# Designing a minibinder against a Carnobacteriaceae acylphosphatase

The starting design is a helical minibinder of 69 residues that rests mainly its first helix against an acylphosphatase from Carnobacteriaceae. All structures and binding effects here come from prediction, and none from measurement.

Target sequence: MKTVILVATGRVQGVGFRYMTKYRADLLKIYGIVKNQEDGTVYIEANGPEEKLNRFIEVVRASPSPSGNVTHLEVIENPAIKLRDKFTITD

Starting binder: SDEAWEEYIRVMAGFVAEEIKKKKMEPTKENFIKVFYELADGGEYIEQMAKDYAAQIEKFVKETKKALQ

Structure prediction before any mutation:
């Protein structure tokens, strides 16, 4: 079980990014949250098996929305984030 | 790619249809687009898509109606 925080920068709001992220997380059985931040970035907390979590990170880096574009993705491993058993969009 | 856009339209139409059912909204093109704007946090993209990609909007409407069945 690994945990990460992801912060996506680019054209990531107003493009269905959070919903497509949830869709891809659900397919991979990655749990966590995704939310928009006031600075225009998208914040994600995710937990799951390392192999699937690495695949999820690459999905986010490549933008899960074809109308979006991630210009930078910050990846922070081993934070003391809450472990979750579903992936939800939150505020 | 065309495959990525088809998946995007189908998936977003599913989320829109869920919201339409939850709020008991009339299943009209206008309401589908309105709910899409709310879920996507942006109105400009779908309007630009309608101007440039009319077939994608009609596909979105068709997929949303299908998801409501």
């Amino acid at each position: 079980m690994k945990t990460v925080i992801l912060v996506a920068t680019g054209r990531v709001q107003g493009v269905g990014f959070r919903y497509m992220t949830k869709y891809r997380a659900d397919l991979l059985k990655i749990y966590g949250i995704v939310k928009n931040q006031e600075d225009g970035t998208v914040y994600i907390e995710a937990n799951g098996p390392e192999e699937k979590l690495n695949r999820f990170i690459e999905v986010v880096r490549a933008s899960p929305s074809p109308s979006g574009n991630v210009t930078h993705l910050e990846v922070i491993e081993n934070p003391a984030i809450k472990l979750r058993d579903k992936f939800t969009i939150t505020d | 790619s065309d495959e990525a856009w088809e998946e995007y339209i189908r998936v977003m139409a599913g989320f829109v249809a869920e919201e339409i059912k939850k709020k008991k909204m009339e299943p009209t093109k206008e309401n589908f687009i309105k709910v899409f704007y709310e879920l996507a946090d942006g109105g400009e993209y779908i309007e630009q898509m309608a101007k440039d990609y009319a077939a994608q909007i009609e596909k979105f409407v068709k997929e949303t109606k299908k998801a409501l069945q």

Along binder helix 1, E7, V11, M12 and F15 cover the target helix bearing Y19, M20, K22 and Y23, while binder W5 and Y8 meet the target loop around P66. Binder L39, A40 and D41, at the end of helix 2 and just beyond, reach target G14, R18, Y19 and N36. Each variant is made from, and compared with, the best design so far, called the incumbent.

1. Binder A40 shares a backbone hydrogen bond with target G14, and Y45 in helix 3 lies against target S67. What does A40V/Y45A do? Prediction: Computed binding goes up, making this the incumbent. V40 packs against target G14 and G16, and A45 against target V15, although binder D41 loses its links to target R18 and N36. A closer fit to the glycine-rich loop may outweigh that loss, but neither change is tested alone.

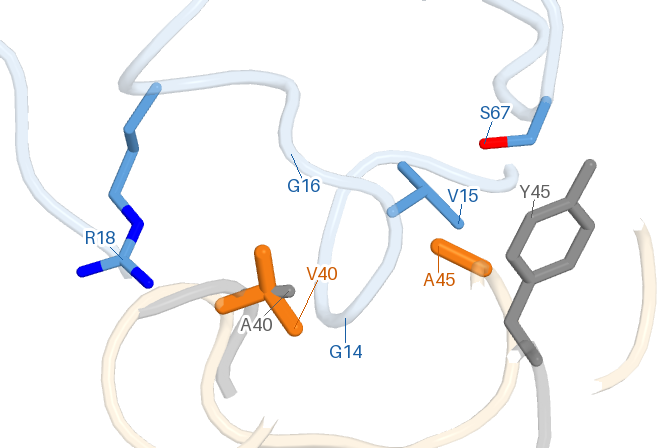
A40V/Y45A, with old side chains in gray, new ones in orange, and target G14, V15, G16, R18 and S67 in blue. Each close-up shows one of several predicted models, with close polar atoms joined by dashes; some don't hold up in repeat predictions, and the text doesn't count them.

2. Neither I33 nor F36, in binder helix 2, keeps contact with the target. Does I33L/F36L matter? Prediction: Computed binding goes down, and the incumbent stays. The leucines make no lasting contact either, so the interface offers no explanation; packing within the binder may suffer.

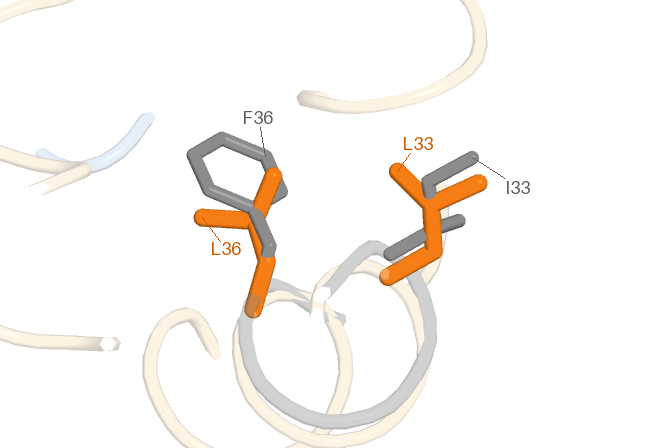
I33L/F36L, with no target residue near enough to draw.

3. Binder I46 and A50 in helix 3, and A55 in helix 4, have no regular partner on the target. What follows from I46T/A50F/A55E? Prediction: Computed binding goes up sharply, and all three changes are kept. T46 hydrogen bonds to the backbone of target G14. Binder Y8 gains packing with target V15 and binder M49 with target S67, while V40 leaves target G16 and binder E44 loses a salt bridge to target R11. A small hydroxyl side chain plausibly suits exposed loop backbone, though F50 and E55 may contribute without touching the target.

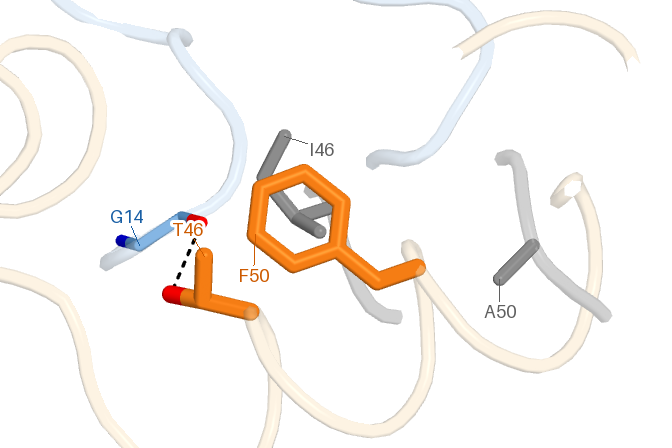
I46T/A50F and target G14, with the old binder laid onto the new pose.

4. Binder W5 rests on target P66 and S67, V40 bonds to and packs against target G14, and D41 only grazes target G14, R18 and N36. How does W5F/V40D/D41E fare? Prediction: Computed binding goes down steeply, so the variant is dropped. E41 forms a salt bridge with target R18 and a hydrogen bond with N36, and D40 bonds to the backbone of target G16. However, F5 retains only P66, and binder E7 and Y8 lose their hydrogen bonds. The added polar contacts apparently cannot offset a loosened helix 1.

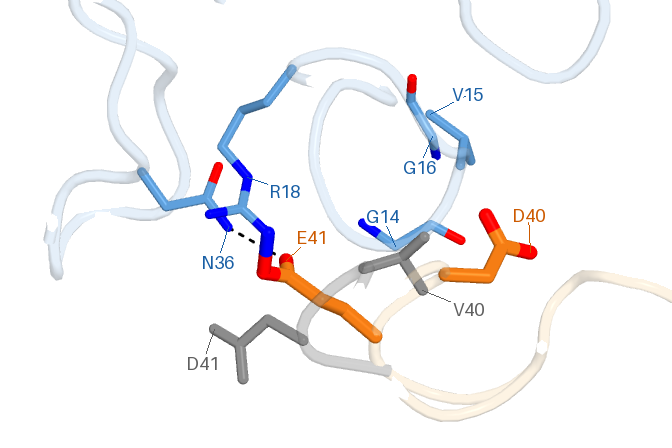
V40D/D41E beside target G14, V15, G16, R18 and N36.

5. Binder Y8 bonds to the backbone of target V15 and nestles among V15, M20, S65 and P66. L39 holds target R18 through its backbone and touches Y19, while M49 meets target S67. What about Y8R/L39I/M49V? Prediction: Computed binding goes far down, and the incumbent stands. The binder cannot be placed reliably, so its contacts are unknown. Putting a charge in the largely nonpolar site of Y8 is one possible cause.

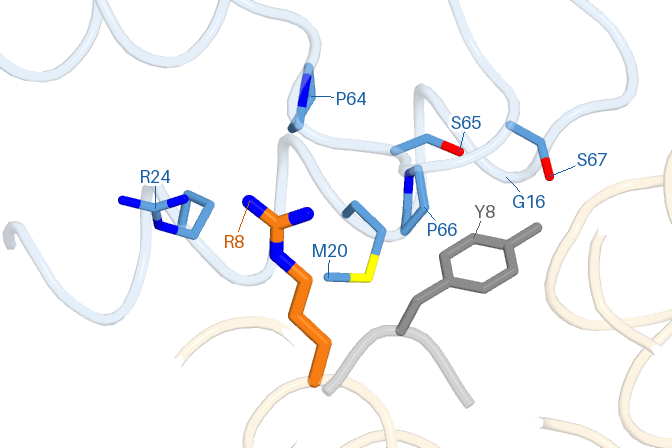
Y8R among target G16, M20, R24 and the loop from P64 to S67.

6. Binder D2 in helix 1 and F32 in helix 2 lack persistent target contacts. Will D2E/F32V move anything? Prediction: Computed binding is about level, and neither change is adopted. The new residues also stay off the target, and an added backbone hydrogen bond from binder L39 to target Y19 brings no evident gain.

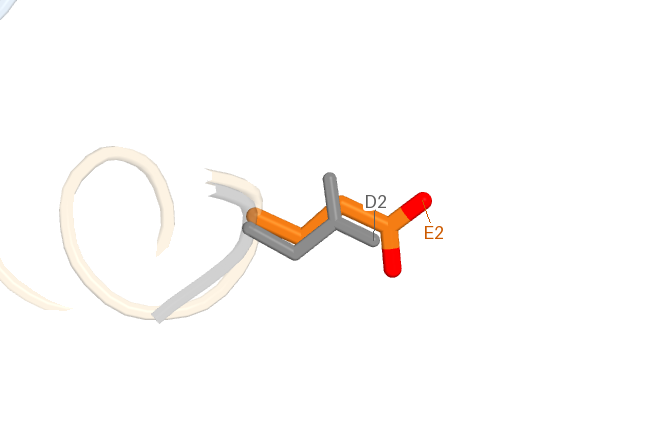
D2E, with no target residue within drawing distance.

7. In binder helix 3, A45 brushes target R11, Q13 and V15, and M49 sits against target S67. Which way does A45M/M49Y go? Prediction: Computed binding goes down by a wide margin, leaving the incumbent in place. M45 packs against target R11 and V15, but Y49 has no lasting contact. Losing the flexible methionine at S67 may be the cost, or the larger residue at 45 may crowd the loop.

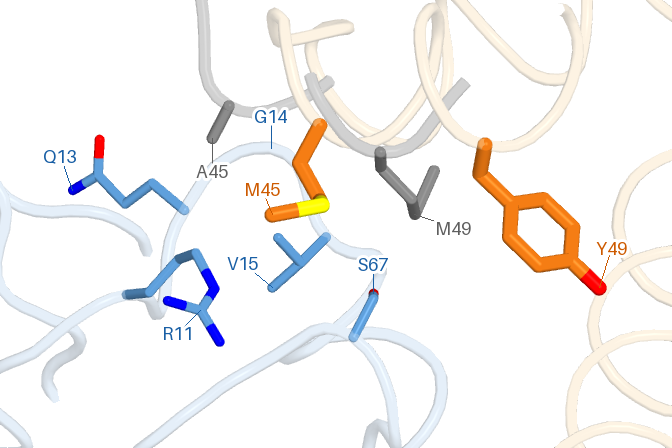
A45M/M49Y with target R11, Q13, G14, V15 and S67.

8. Binder F15 and L39 both press on target Y19, and the L39 backbone bonds to target R18. What comes of F15R/L39Y? Prediction: Computed binding goes down heavily, and the variant is set aside. No trustworthy pose emerges. A charge on one side of the Y19 ring and extra bulk on the other could spoil its nonpolar surroundings.

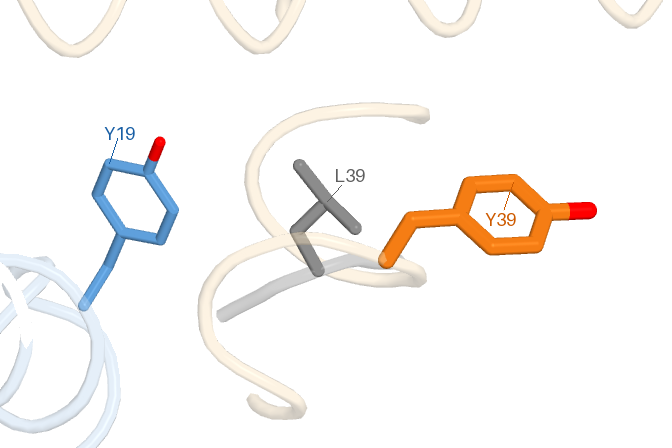
L39Y next to target Y19.

9. Binder F15 touches target Y19, V40 holds target G14, and D41 skims target G14, R18 and N36. How does F15I/V40E/D41Y compare? Prediction: The incumbent remains, as computed binding goes down greatly. I15 still meets Y19, and E40 hydrogen bonds to the backbone of target G14, V15 and G16, but Y41 hardly engages. Binder Y8 loses target S65, and M12 loses target M20. Stripping water from a carboxylate may cost more than its bonds repay, which would also fit D40 in variant 4.

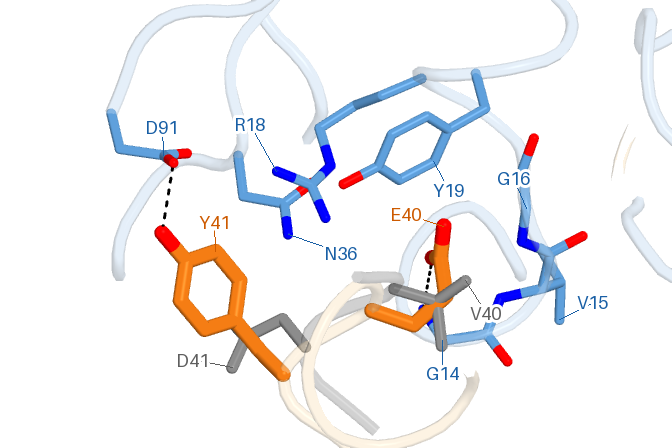
V40E/D41Y near target G14, V15, G16, R18, Y19 and N36.

10. Binder F32 and V35 in helix 2, and A67 in helix 4, maintain no contact with the target. What is the effect of F32V/V35T/A67L? Prediction: Computed binding goes up, and the variant becomes the incumbent. The new residues remain off the interface, yet binder L39 gains a backbone bond to target Y19, M49 reaches target V15, and Y53 reaches target S67. Binder E7 loses its hydrogen bond to target Y23. The helices may settle differently; since F32V brings no gain in variant 6, the other changes or the combination probably matter.

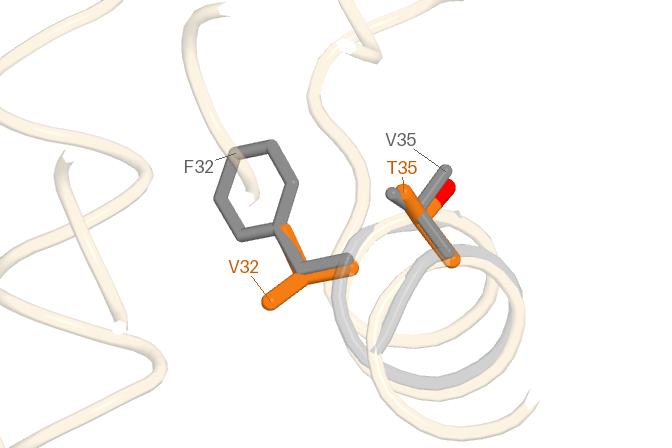
F32V/V35T, with no target residue close enough to show.

11. Binder L39 bonds through its backbone to target R18 and Y19, T46 bonds to target G14, and E47 has no regular partner. Where does L39V/T46L/E47S lead? Prediction: Computed binding goes down sharply, and the changes are discarded. V39 keeps Y19 but loses R18, and neither L46 nor S47 holds the target. Binder D41, which engages target R18 and N36 in this incumbent, lets go of both. Leucine lacks the hydroxyl of threonine, and the thinner polar network likely explains the fall.

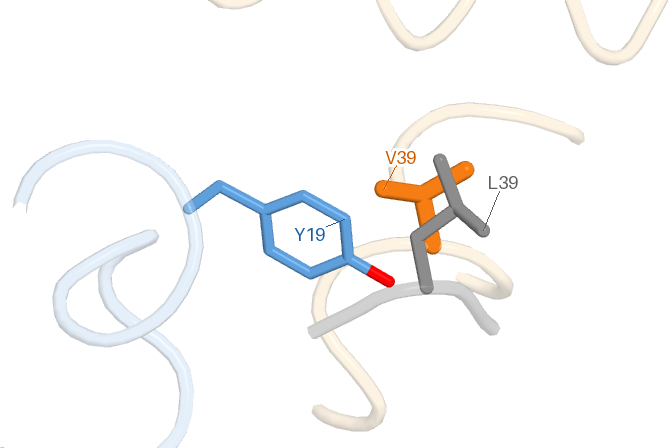
L39V beside target Y19.

12. Binder K24, in a loop, and E58, in helix 4, make no sustained target contact. Does K24G/E58K make a difference? Prediction: Computed binding is essentially unchanged, so the incumbent is retained. Neither replacement engages the target, which may be why altered charges are tolerated here.

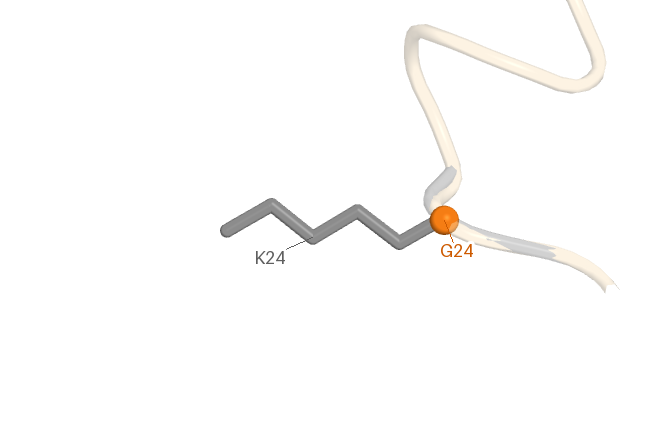
K24G, with no target residue in drawing range.

13. Binder V11 lies against target M20 and Y23, and V40 against target G14. What happens with V11Y/V40Y? Prediction: Computed binding goes a long way down, and the variant is rejected. There is no dependable pose to inspect, but one or both sites may be too tight for a tyrosine ring.

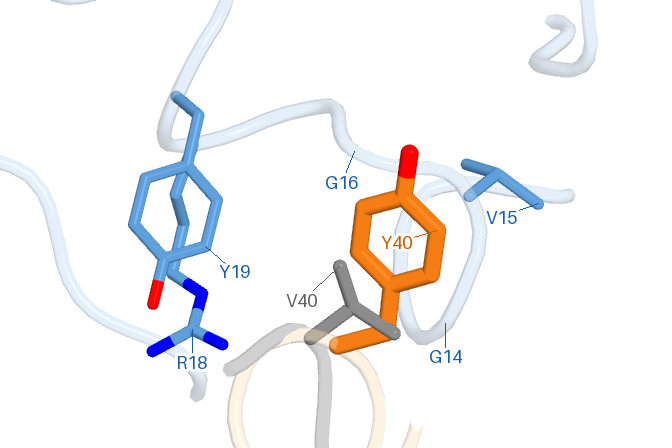
V40Y with target G14, V15, G16, R18 and Y19.

14. On binder helix 1, R10 grazes target Y23, V11 meets target M20 and Y23, and F15 covers target Y19 and K22. How does R10Y/V11F/F15M turn out? Prediction: Computed binding goes down, and the incumbent holds. Y10 finds no partner, F11 adds Y19, and M15 keeps only Y19. Despite gains elsewhere, including a salt bridge from binder D52 to target R11, binder M12 loses target M20. The larger F11 may displace its neighbor.

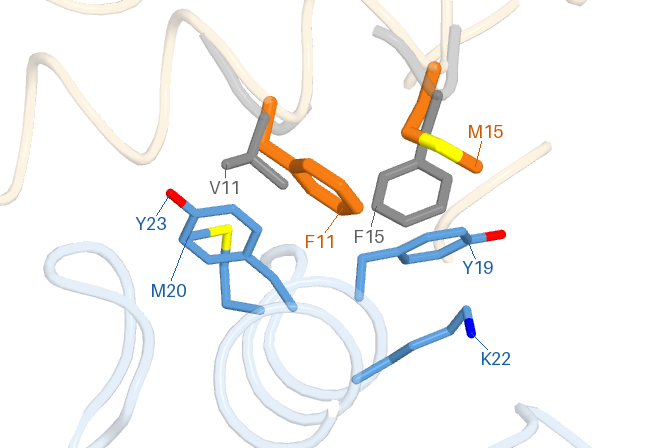
V11F/F15M facing target Y19, M20, K22 and Y23.

15. Binder E7 rests on target Y23, L39 engages target R18 and Y19, and D41 pairs with target R18 and N36. What should we expect of E7D/L39R/D41P? Prediction: Computed binding goes down steeply, and nothing is carried forward. D7 still meets Y23, but R39 keeps only the backbone bond to Y19, and P41 makes just glancing contacts. Binder V40 loses its bond to target G14, and M12 its contact with target M20. Removing an acid while adding a positive charge near R18 is probably unfavorable, and proline may distort the loop.

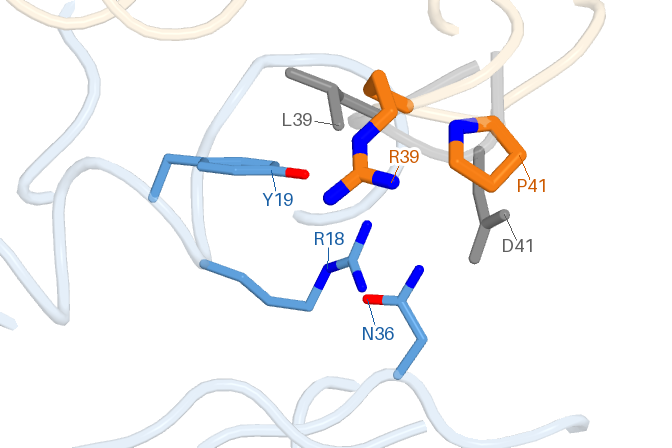
L39R/D41P near target R18, Y19 and N36.

16. Binder Y8 bonds to the backbone of target V15 and packs with V15, M20, S65 and P66, while Y53, in a binder loop, touches target S67. What does Y8H/Y53R bring? Prediction: Computed binding goes far down, so both tyrosines stay. H8 retains only M20 and P66, R53 scarcely reaches the target, and binder M49 loses target V15. Histidine seems too short to span both target loops, though Y53R may share the blame.

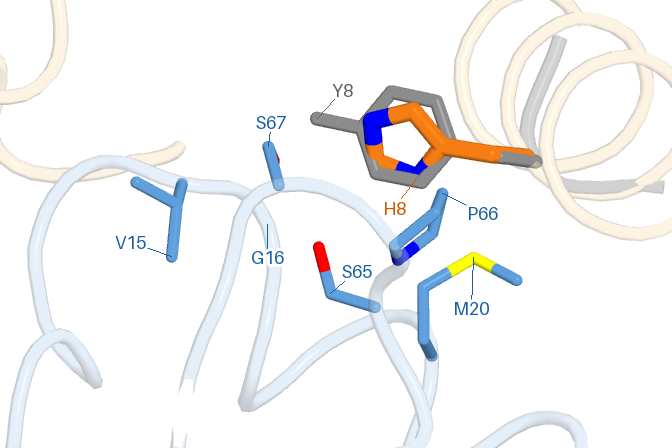
Y8H among target V15, G16, M20, S65, P66 and S67.

The best design overall is variant 10, carrying F32V/V35T/A40V/Y45A/I46T/A50F/A55E/A67L. Its computed binding is far above that of the start, and its interface is predicted with confidence.

Final binder: SDEAWEEYIRVMAGFVAEEIKKKKMEPTKENVIKTFYELVDGGEATEQMFKDYAEQIEKFVKETKKLLQ

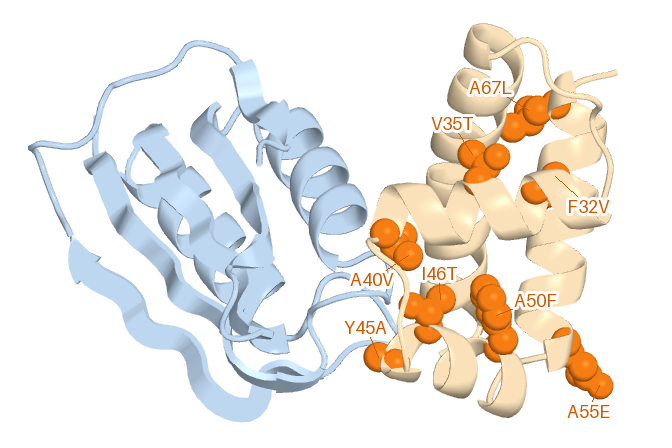
The whole final complex, with the target pale blue, the binder pale orange, and side chains that differ from the start as orange spheres.

What does this target want? Because the changes come in groups, preferences at single positions are inferences. On binder helix 1, the predictions favor a nonpolar face: W5 against target P66 and S67, and a compact V11 with M12 and F15 against the target helix around Y19 and M20. Binder Y8 supplies both a ring for packing and a hydroxyl for the backbone of target V15.

Further along the binder, they favor leucine at 39 against target Y19, a modest nonpolar residue at 40 and threonine at 46 beside target G14, and aspartate at 41 for target R18 and N36. A small A45, a flexible M49 and an aromatic Y53 complete the binder's surface, and residues off the interface can also shift predicted binding.

The predictions argue against positive charges at binder 8, 15 and 39, aromatic bulk at 11, 39, 40 and 49, and acids at 40. They also warn against adding hydrogen bonds at the expense of the packing along helix 1.